# A helical minibinder against a bacterial TACO1/YebC-like protein

The starting design is a 69-residue minibinder that lays its first helix along its target, a bacterial TACO1/YebC-like second and third domain-containing protein. All structures and outcomes here come from computer prediction, and none has been measured in an assay.

Target sequence: MTYEEITYEGYGPGGAAVLVEVMTDNKNRTVGEIRKVFSRHGGNMGESGCVGFLFEKKGHVVVDSSKVDEDKLMSIALDAGAEDMQREEGVFAVTSAPRDFEKVREAIVKAGIQPVSAEVTKLPKSTVKLEGKPAEQMLKLMEEMEEHDDVQHVYANFDIPEEIMAALTA

Starting design: MTEAERQRRKAELRHQIEKLERRMEYQQMYVKLEAPKIGLDQARAEMLAKYNEYEAERDALRVELNALN

In silico complex, binder last:
């Protein structure tokens, strides 16, 4: 039995890009199943290459911003070869080339800083803001893709903003 | 178990753990979407079963991973 690595590409609700990496021993079954997941949740599978250019393979280390000084983390990360560091909602996100990931991760950990996450992944170049029903559909799409036995990774370029919590207090 | 087999199994376990943690994250995102509609406590209650299932699976894999160290 021989497994094949295949990447499927498509769009979810709101035009968010979705990239699905699978490992399968039956590509005819798998492609049909993945296409159904897209269609079930308001998306559609596209042709090879339709969204792949929207993602970049990067080392990605995330640190809780309340646990570390920004200038200290930046110095450690850049000295170890990181390309960039961004402040996001409650975290610092450190990016690097894939080949530099381990060096950057090790430098951060050796400095006594425990990452929330650290991985080589595919990061979107830009994001699509989703809310309401399209956001619900997108999350069901992502969850069902992750549940699929043949799926290794799912990447998407959506963002669901935090302003929802402010509405609750009204 | 050979060292090569041990390292291969550790890598597989880490990958499975990562998939479960992403699925747990999606359940937390559902809370964000539902909380404005039905309240935070109700939104958490509706997602709790799936989150706890994934967490239990993730924790079991962590025990297996630690046993290989």
């Amino acid at each position: 039995m021989t497994y094949e690595e295949i990447t499927y590409e498509g769009y979810g609700p709101g035009g968010a890009a979705v990239l699905v990496e699978v490992m399968t021993d039956n590509k005819n079954r798998t492609v049909g199943e993945i296409r159904k997941v897209f269609s079930r949740h308001g998306g559609n599978m596209g042709e090879s290459g339709c969204v792949g250019f929207l993602f970049e393979k990067k080392g990605h280390v995330v640190v809780d911003s309340s646990k570390v000084d920004e200038d200290k983390l930046m110095s450690i990360a850049l000295d170890a070869g990181a390309e960039d560091m961004q402040r996001e909602e409650g975290v610092f996100a450190v990016t690097s080339a894939p080949r530099d990931f381990e060096k950057v991760r090790e430098a951060i950990v050796k400095a006594g800083i425990q990452p929330v996450s650290a991985e080589v992944t595919k990061l979107p170049k830009s994001t699509v803001k989703l809310e309401g029903k399209p956001a619900e559909q997108m999350l069901k799409l992502m969850e069902e893709m992750e549940e699929h036995d043949d799926v290794q990774h799912v990447y998407a370029n959506f963002d669901i903003p935090e302003e929802i919590m402010a509405a609750l207090t009204a | 178990m050979t060292e090569a087999e041990r390292q291969r199994r550790k890598a597989e376990l880490r990958h499975q753990i990562e998939k479960l943690e992403r699925r747990m994250e999606y359940q937390q995102m559902y809370v964000k979407l539902e909380a404005p509609k039905i309240g935070l406590d109700q939104a958490r209650a509706e997602m709790l079963a799936k989150y706890n299932e994934y967490e239990a699976e993730r924790d079991a894999l962590r025990v297996e991973l630690n046993a290989l160290n």

At one end of the interface, binder H15, K19, R22 and R23 face a polar, largely acidic stretch that includes target E146, E147 and Q152. Farther along, binder Y26 lies across target M142, E143 and E146, while binder M29, Y30 and L33 gather around target L139. From the binder's second helix, K50 and Y54 both reach target E143.

## The surface around target L139

The first mutant, Y30I, scores far above the starting design. Binder Y30 rests against target L139 and K140 and hydrogen-bonds to their backbone; isoleucine keeps the packing without those bonds. Nearby, binder R23 gains a salt bridge to target E143 and binder M29 reaches target M165, although binder Q27 loses its hydrogen bond to E143. A compact hydrophobic side chain may let the helix settle better in these surroundings. This mutant becomes the current lead.

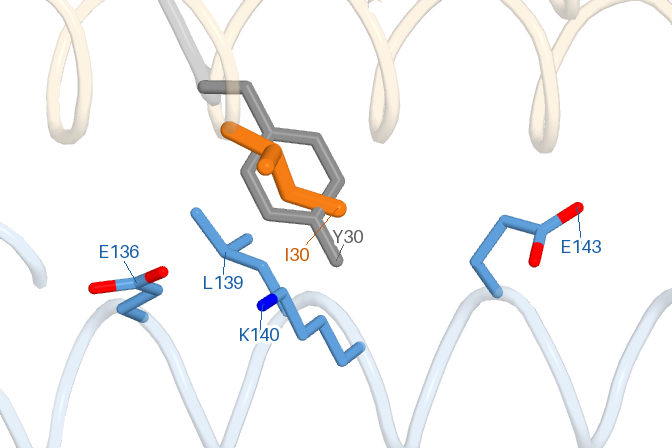
Y30I beside target E136, L139, K140 and E143, with the old side chain in gray, the new one in orange and target residues in blue. Dashes in these pictures mark polar contacts in a single prediction; the discussion ignores those that don't recur across predictions.

Combining M29Q with I30Y brings a large predicted loss against the current lead. Binder Q29 still touches target L139 but not M165. The restored tyrosine hydrogen-bonds to target E143, which loses its salt bridge with binder R23. The previous comparison suggests that tyrosine accounts for much of the loss, leaving the share of M29Q unknown.

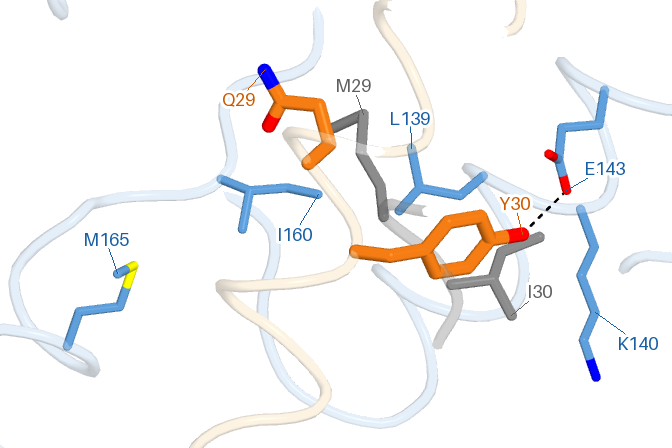
I30Y and M29Q with target L139, K140, E143, I160 and M165.

## The flanks of the first helix

With R23E and E34Q together, the design ranks far worse. In the current lead, binder R23 forms salt bridges with target E143 and E147, and binder E34 pairs with target K140. The mutant cannot be placed reliably on the target, so its contacts are unknown. Repulsion between the new glutamate and the target's acids is a plausible cause, but this pair does not separate the edits.

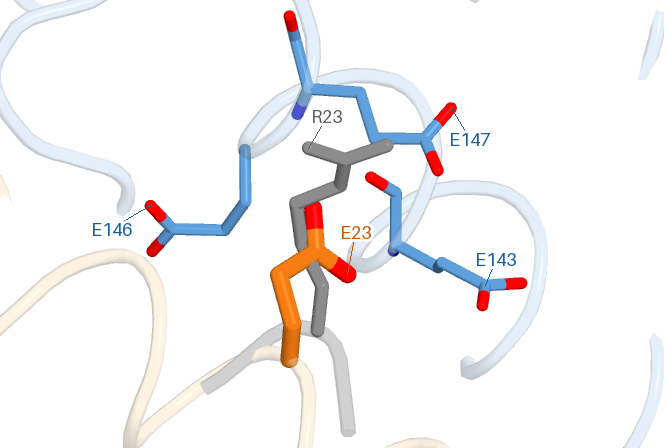
R23E with target E143, E146 and E147.

L33G makes predicted affinity much lower. Binder L33 nestles among target A135, E136, L139 and M165, and with glycine there no dependable binding arrangement emerges. Removing the side chain probably empties a hydrophobic site, and glycine may also loosen the helix at this point.

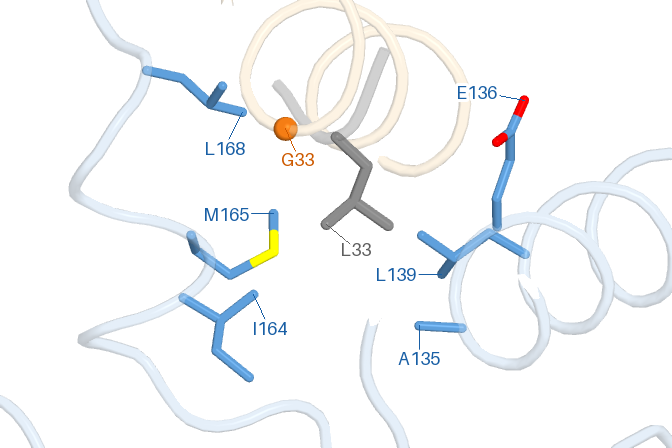
L33G, laid onto the earlier design's pose, with target A135, E136, L139, I164, M165 and L168.

At the opposite end, H15Y scores far below the current lead. Binder H15 lies against target Q152 and hydrogen-bonds to it. Tyrosine does both and adds a hydrogen bond to the backbone of target V151. These contacts do not explain the loss, a reminder that an extra hydrogen bond need not improve a design.

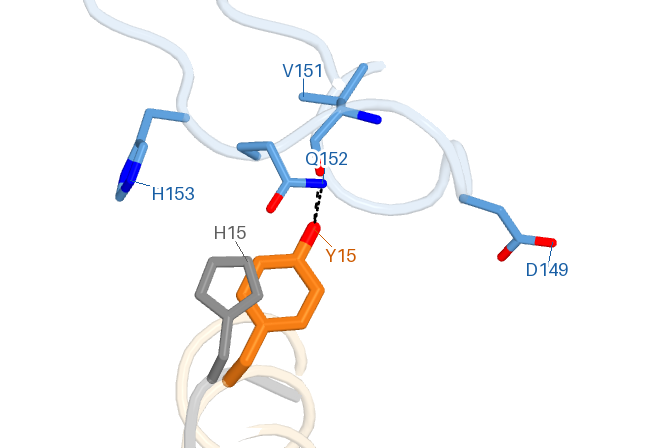
H15Y with target D149, V151, Q152 and H153.

## The hydrophobic patch and its rim

I30A ranks worse than the current lead. Where binder I30 meets both target L139 and K140, alanine only grazes L139. Binder R22 also switches its salt bridge from target E146 to E119. A lone methyl group seems too small to cover this part of the target helix.

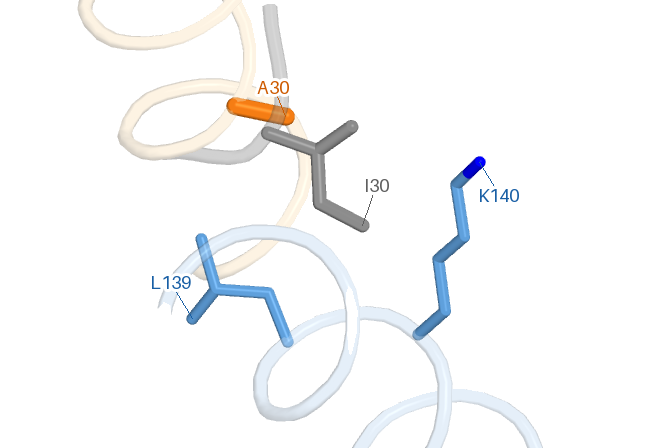
I30A with target L139 and K140.

The pair M29Q and E34V leaves the ranking essentially unchanged, and the current lead stays. Binder Q29 keeps methionine's contacts with target L139 and M165. Binder V34 still touches target E136, giving up both a salt bridge to target K140 and a like-charge encounter with E136. Those effects may offset each other, though neither edit is seen alone.

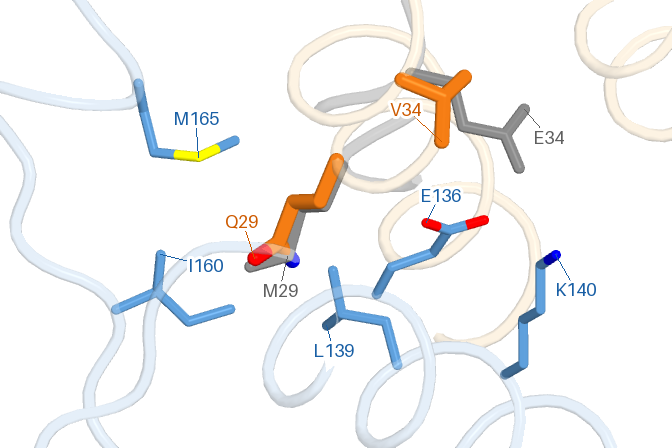
M29Q and E34V with target E136, L139, K140, I160 and M165.

L33A gives a predicted loss. Leucine's contacts with target A135, E136, L139 and M165 disappear, and alanine merely brushes target L168. Neighbouring binder K32 also loses touch with target M165. Since both alanine and glycine fall short, this site appears to need the nonpolar bulk that leucine supplies.

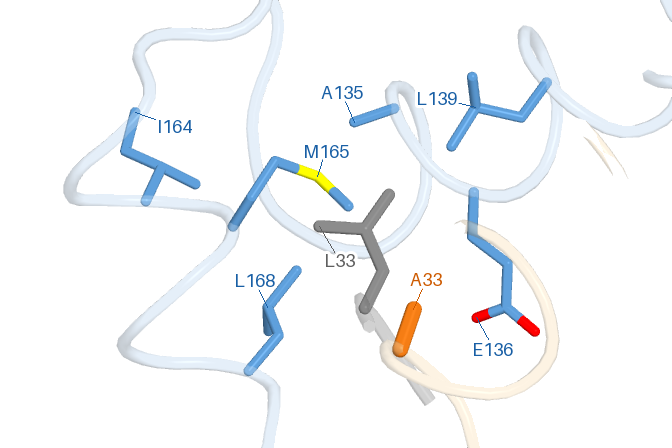
L33A with target A135, E136, L139, I164, M165 and L168.

A mutant carrying K32G and E34K scores far below the current lead. Before the edits, binder K32 lies along target M165 and L168, and binder E34 pairs with target K140; afterwards, the binder's placement is uncertain. Lost packing, a more flexible helix or a positive charge facing K140 could each contribute.

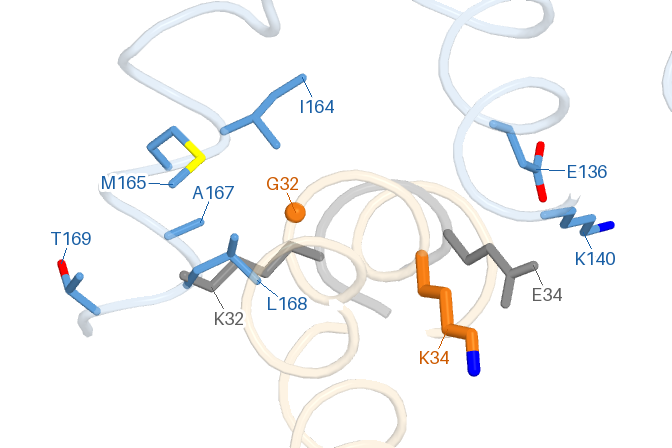
K32G and E34K with target E136, K140, I164, M165, A167, L168 and T169.

Q27M together with E34W lowers predicted affinity. Binder Q27 has no consistent target partner in the current lead, and methionine only skims target E143. Binder W34 touches and hydrogen-bonds to target E136, but the salt bridges from binder E34 to target K140 and from binder K37 to E136 are gone. The new contacts may not repay those lost charge pairs, although either edit could be responsible.

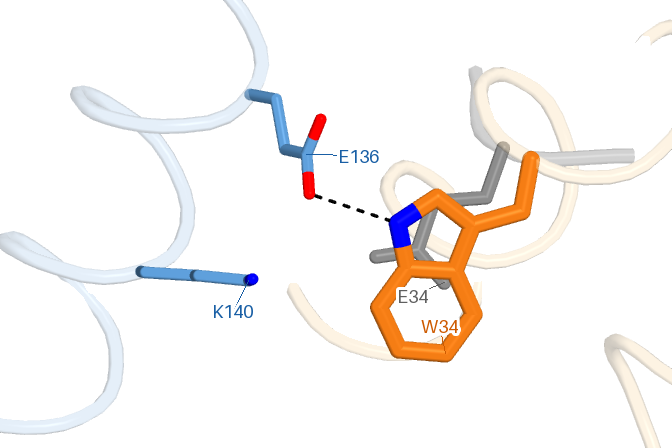
E34W with target E136 and K140.

## The acidic patch around target E146

R22E produces a large predicted loss. Binder R22 leans on target E146 and forms a salt bridge with it, whereas the glutamate mutant finds no convincing position on the target. The likely reason is that reversing the charge turns attraction into repulsion.

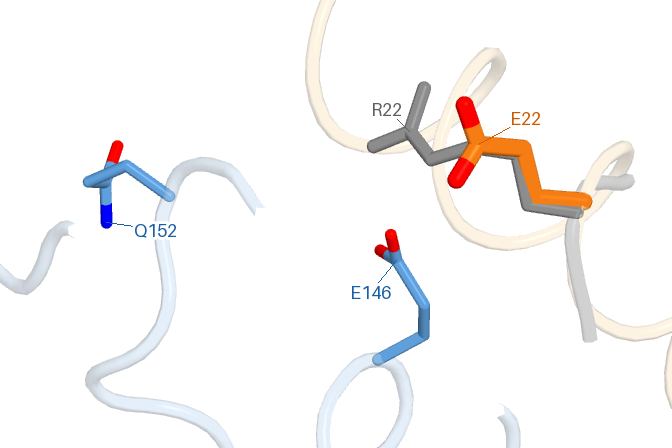
R22E with target E146 and Q152.

On its own, R23E also ranks far worse. Arginine here touches target E143, E146 and E147, forming salt bridges with E143 and E147, and with glutamate the complex is no longer modelled reliably. This edit is therefore enough for a large loss without E34Q, presumably because it sets an acid among acids.

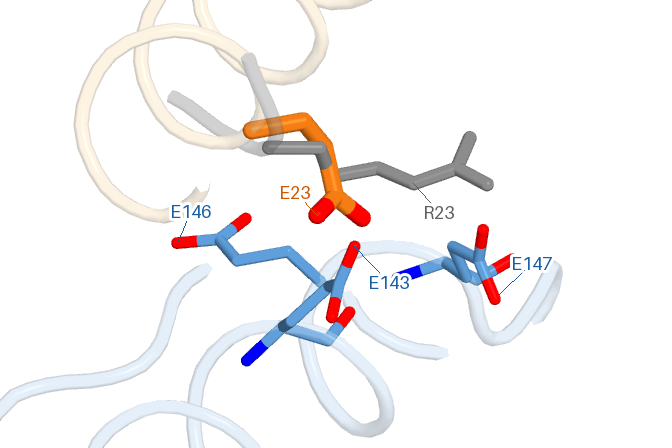
R23E alone, with target E143, E146 and E147.

## The helical turn beside target L139 and K140

Predicted affinity is much lower with I30D. Aspartate forms a salt bridge to target K140 but gives up isoleucine's packing against L139 and K140, and binder L33 loses target M165. A charge pair seems a poor substitute for nonpolar cover here, perhaps because a carboxylate is costly to pull out of water.

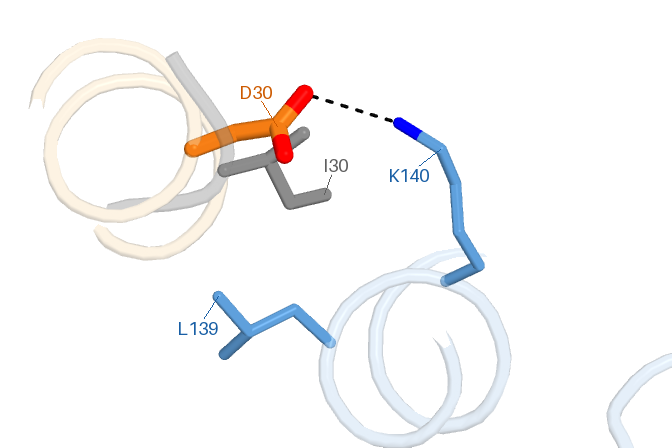
I30D with target L139 and K140.

I30M scores below the current lead. Methionine touches target L139 and K140 just as isoleucine does, yet binder L33 again parts from target M165. Hydrophobic character alone appears insufficient, and the side chain's shape may affect how its neighbours sit.

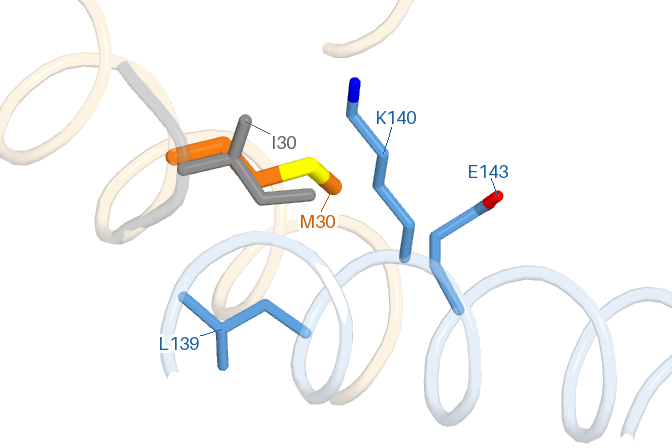
I30M with target L139, K140 and E143.

V31G brings a predicted gain and joins Y30I in the current lead. Both valine and glycine at this binder position make only marginal contact with target L168. The contacts offer no explanation for the gain, and glycine is usually unfavourable within a helix.

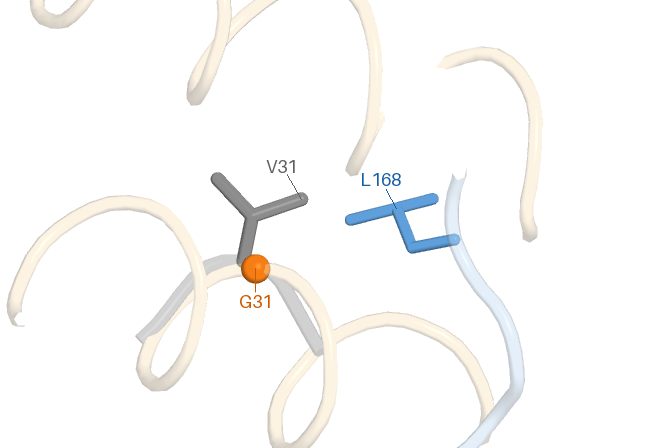
V31G with target L168.

Made on this new background, I30V ranks far worse. Valine, one carbon smaller than isoleucine, keeps target L139 but no longer reaches K140, and binder L33 loses contact with target I164. As with alanine, the side chain may be too short to span the site.

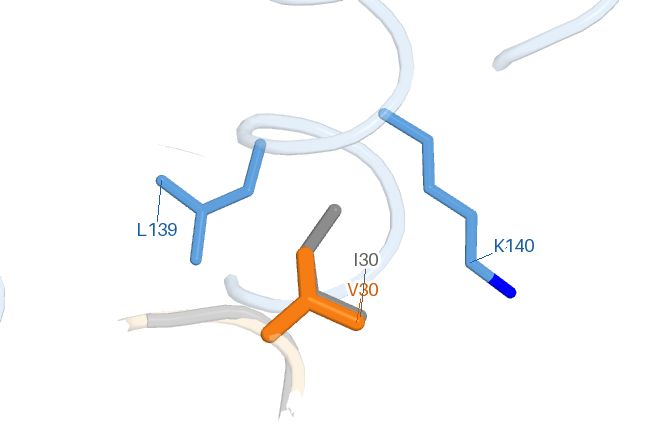
I30V with target L139 and K140.

Q27V combined with I30Y scores above the current lead, and both edits are kept. Binder V27, like the glutamine it replaces, hardly meets target E143. Binder Y30 covers target E136 as well as the L139 and K140 that isoleucine reaches, although binder R23 loses its salt bridge to target E143. Tyrosine now packs without the hydrogen bonds it makes in earlier designs. Its altered neighbours, V27 and G31, may let the ring sit differently, but the gain cannot be assigned to one edit.

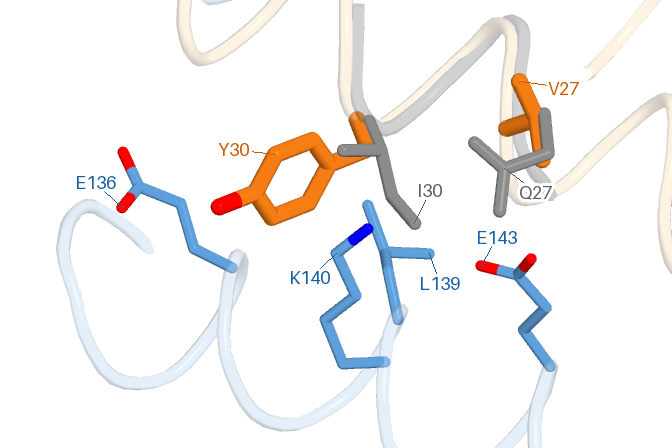
I30Y and Q27V with target E136, L139, K140 and E143.

## The whole interface

The best design overall carries Q27V and V31G, with position 30 back at its original tyrosine. It ranks far better than the start, and its interface is predicted with confidence.

Final design: MTEAERQRRKAELRHQIEKLERRMEYVQMYGKLEAPKIGLDQARAEMLAKYNEYEAERDALRVELNALN

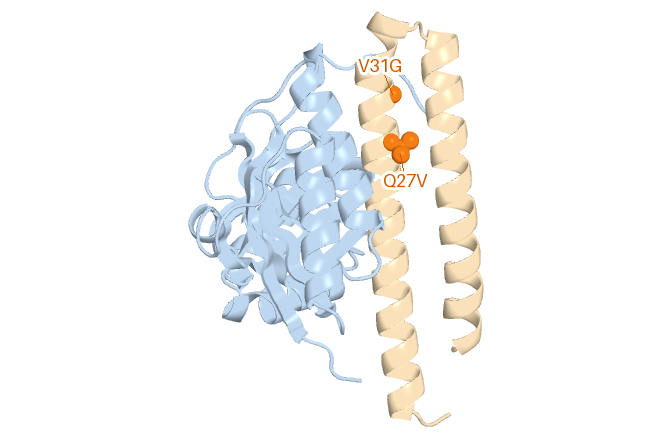
The final complex, with the target in pale blue, the binder in pale orange and the side chains that differ from the start as orange spheres.

Opposite target E143, E146 and E147, the predictions favor positive charge. Binder R22 and R23 supply it, and glutamate at either position brings a large predicted loss. Beside target Q152, histidine is strongly preferred to tyrosine at binder position 15.

Around target L139, the predictions favor well-fitted nonpolar bulk. Binder position 33 does better with leucine than with alanine or glycine. Position 30 does best with a side chain that covers both target L139 and K140: isoleucine among the original neighbours, or tyrosine alongside V27 and G31. Small or acidic residues there are best avoided, and methionine also falls short of isoleucine.

At the rim, M29Q with E34V is tolerated, whereas K32G with E34K and Q27M with E34W are not. Glycine is favored over valine at position 31, for reasons that remain unclear. In the final model, binder R44, M47, L48 and Y51 on the second helix also rest against the target's tail at L168 and A170, though no mutant tests their contribution.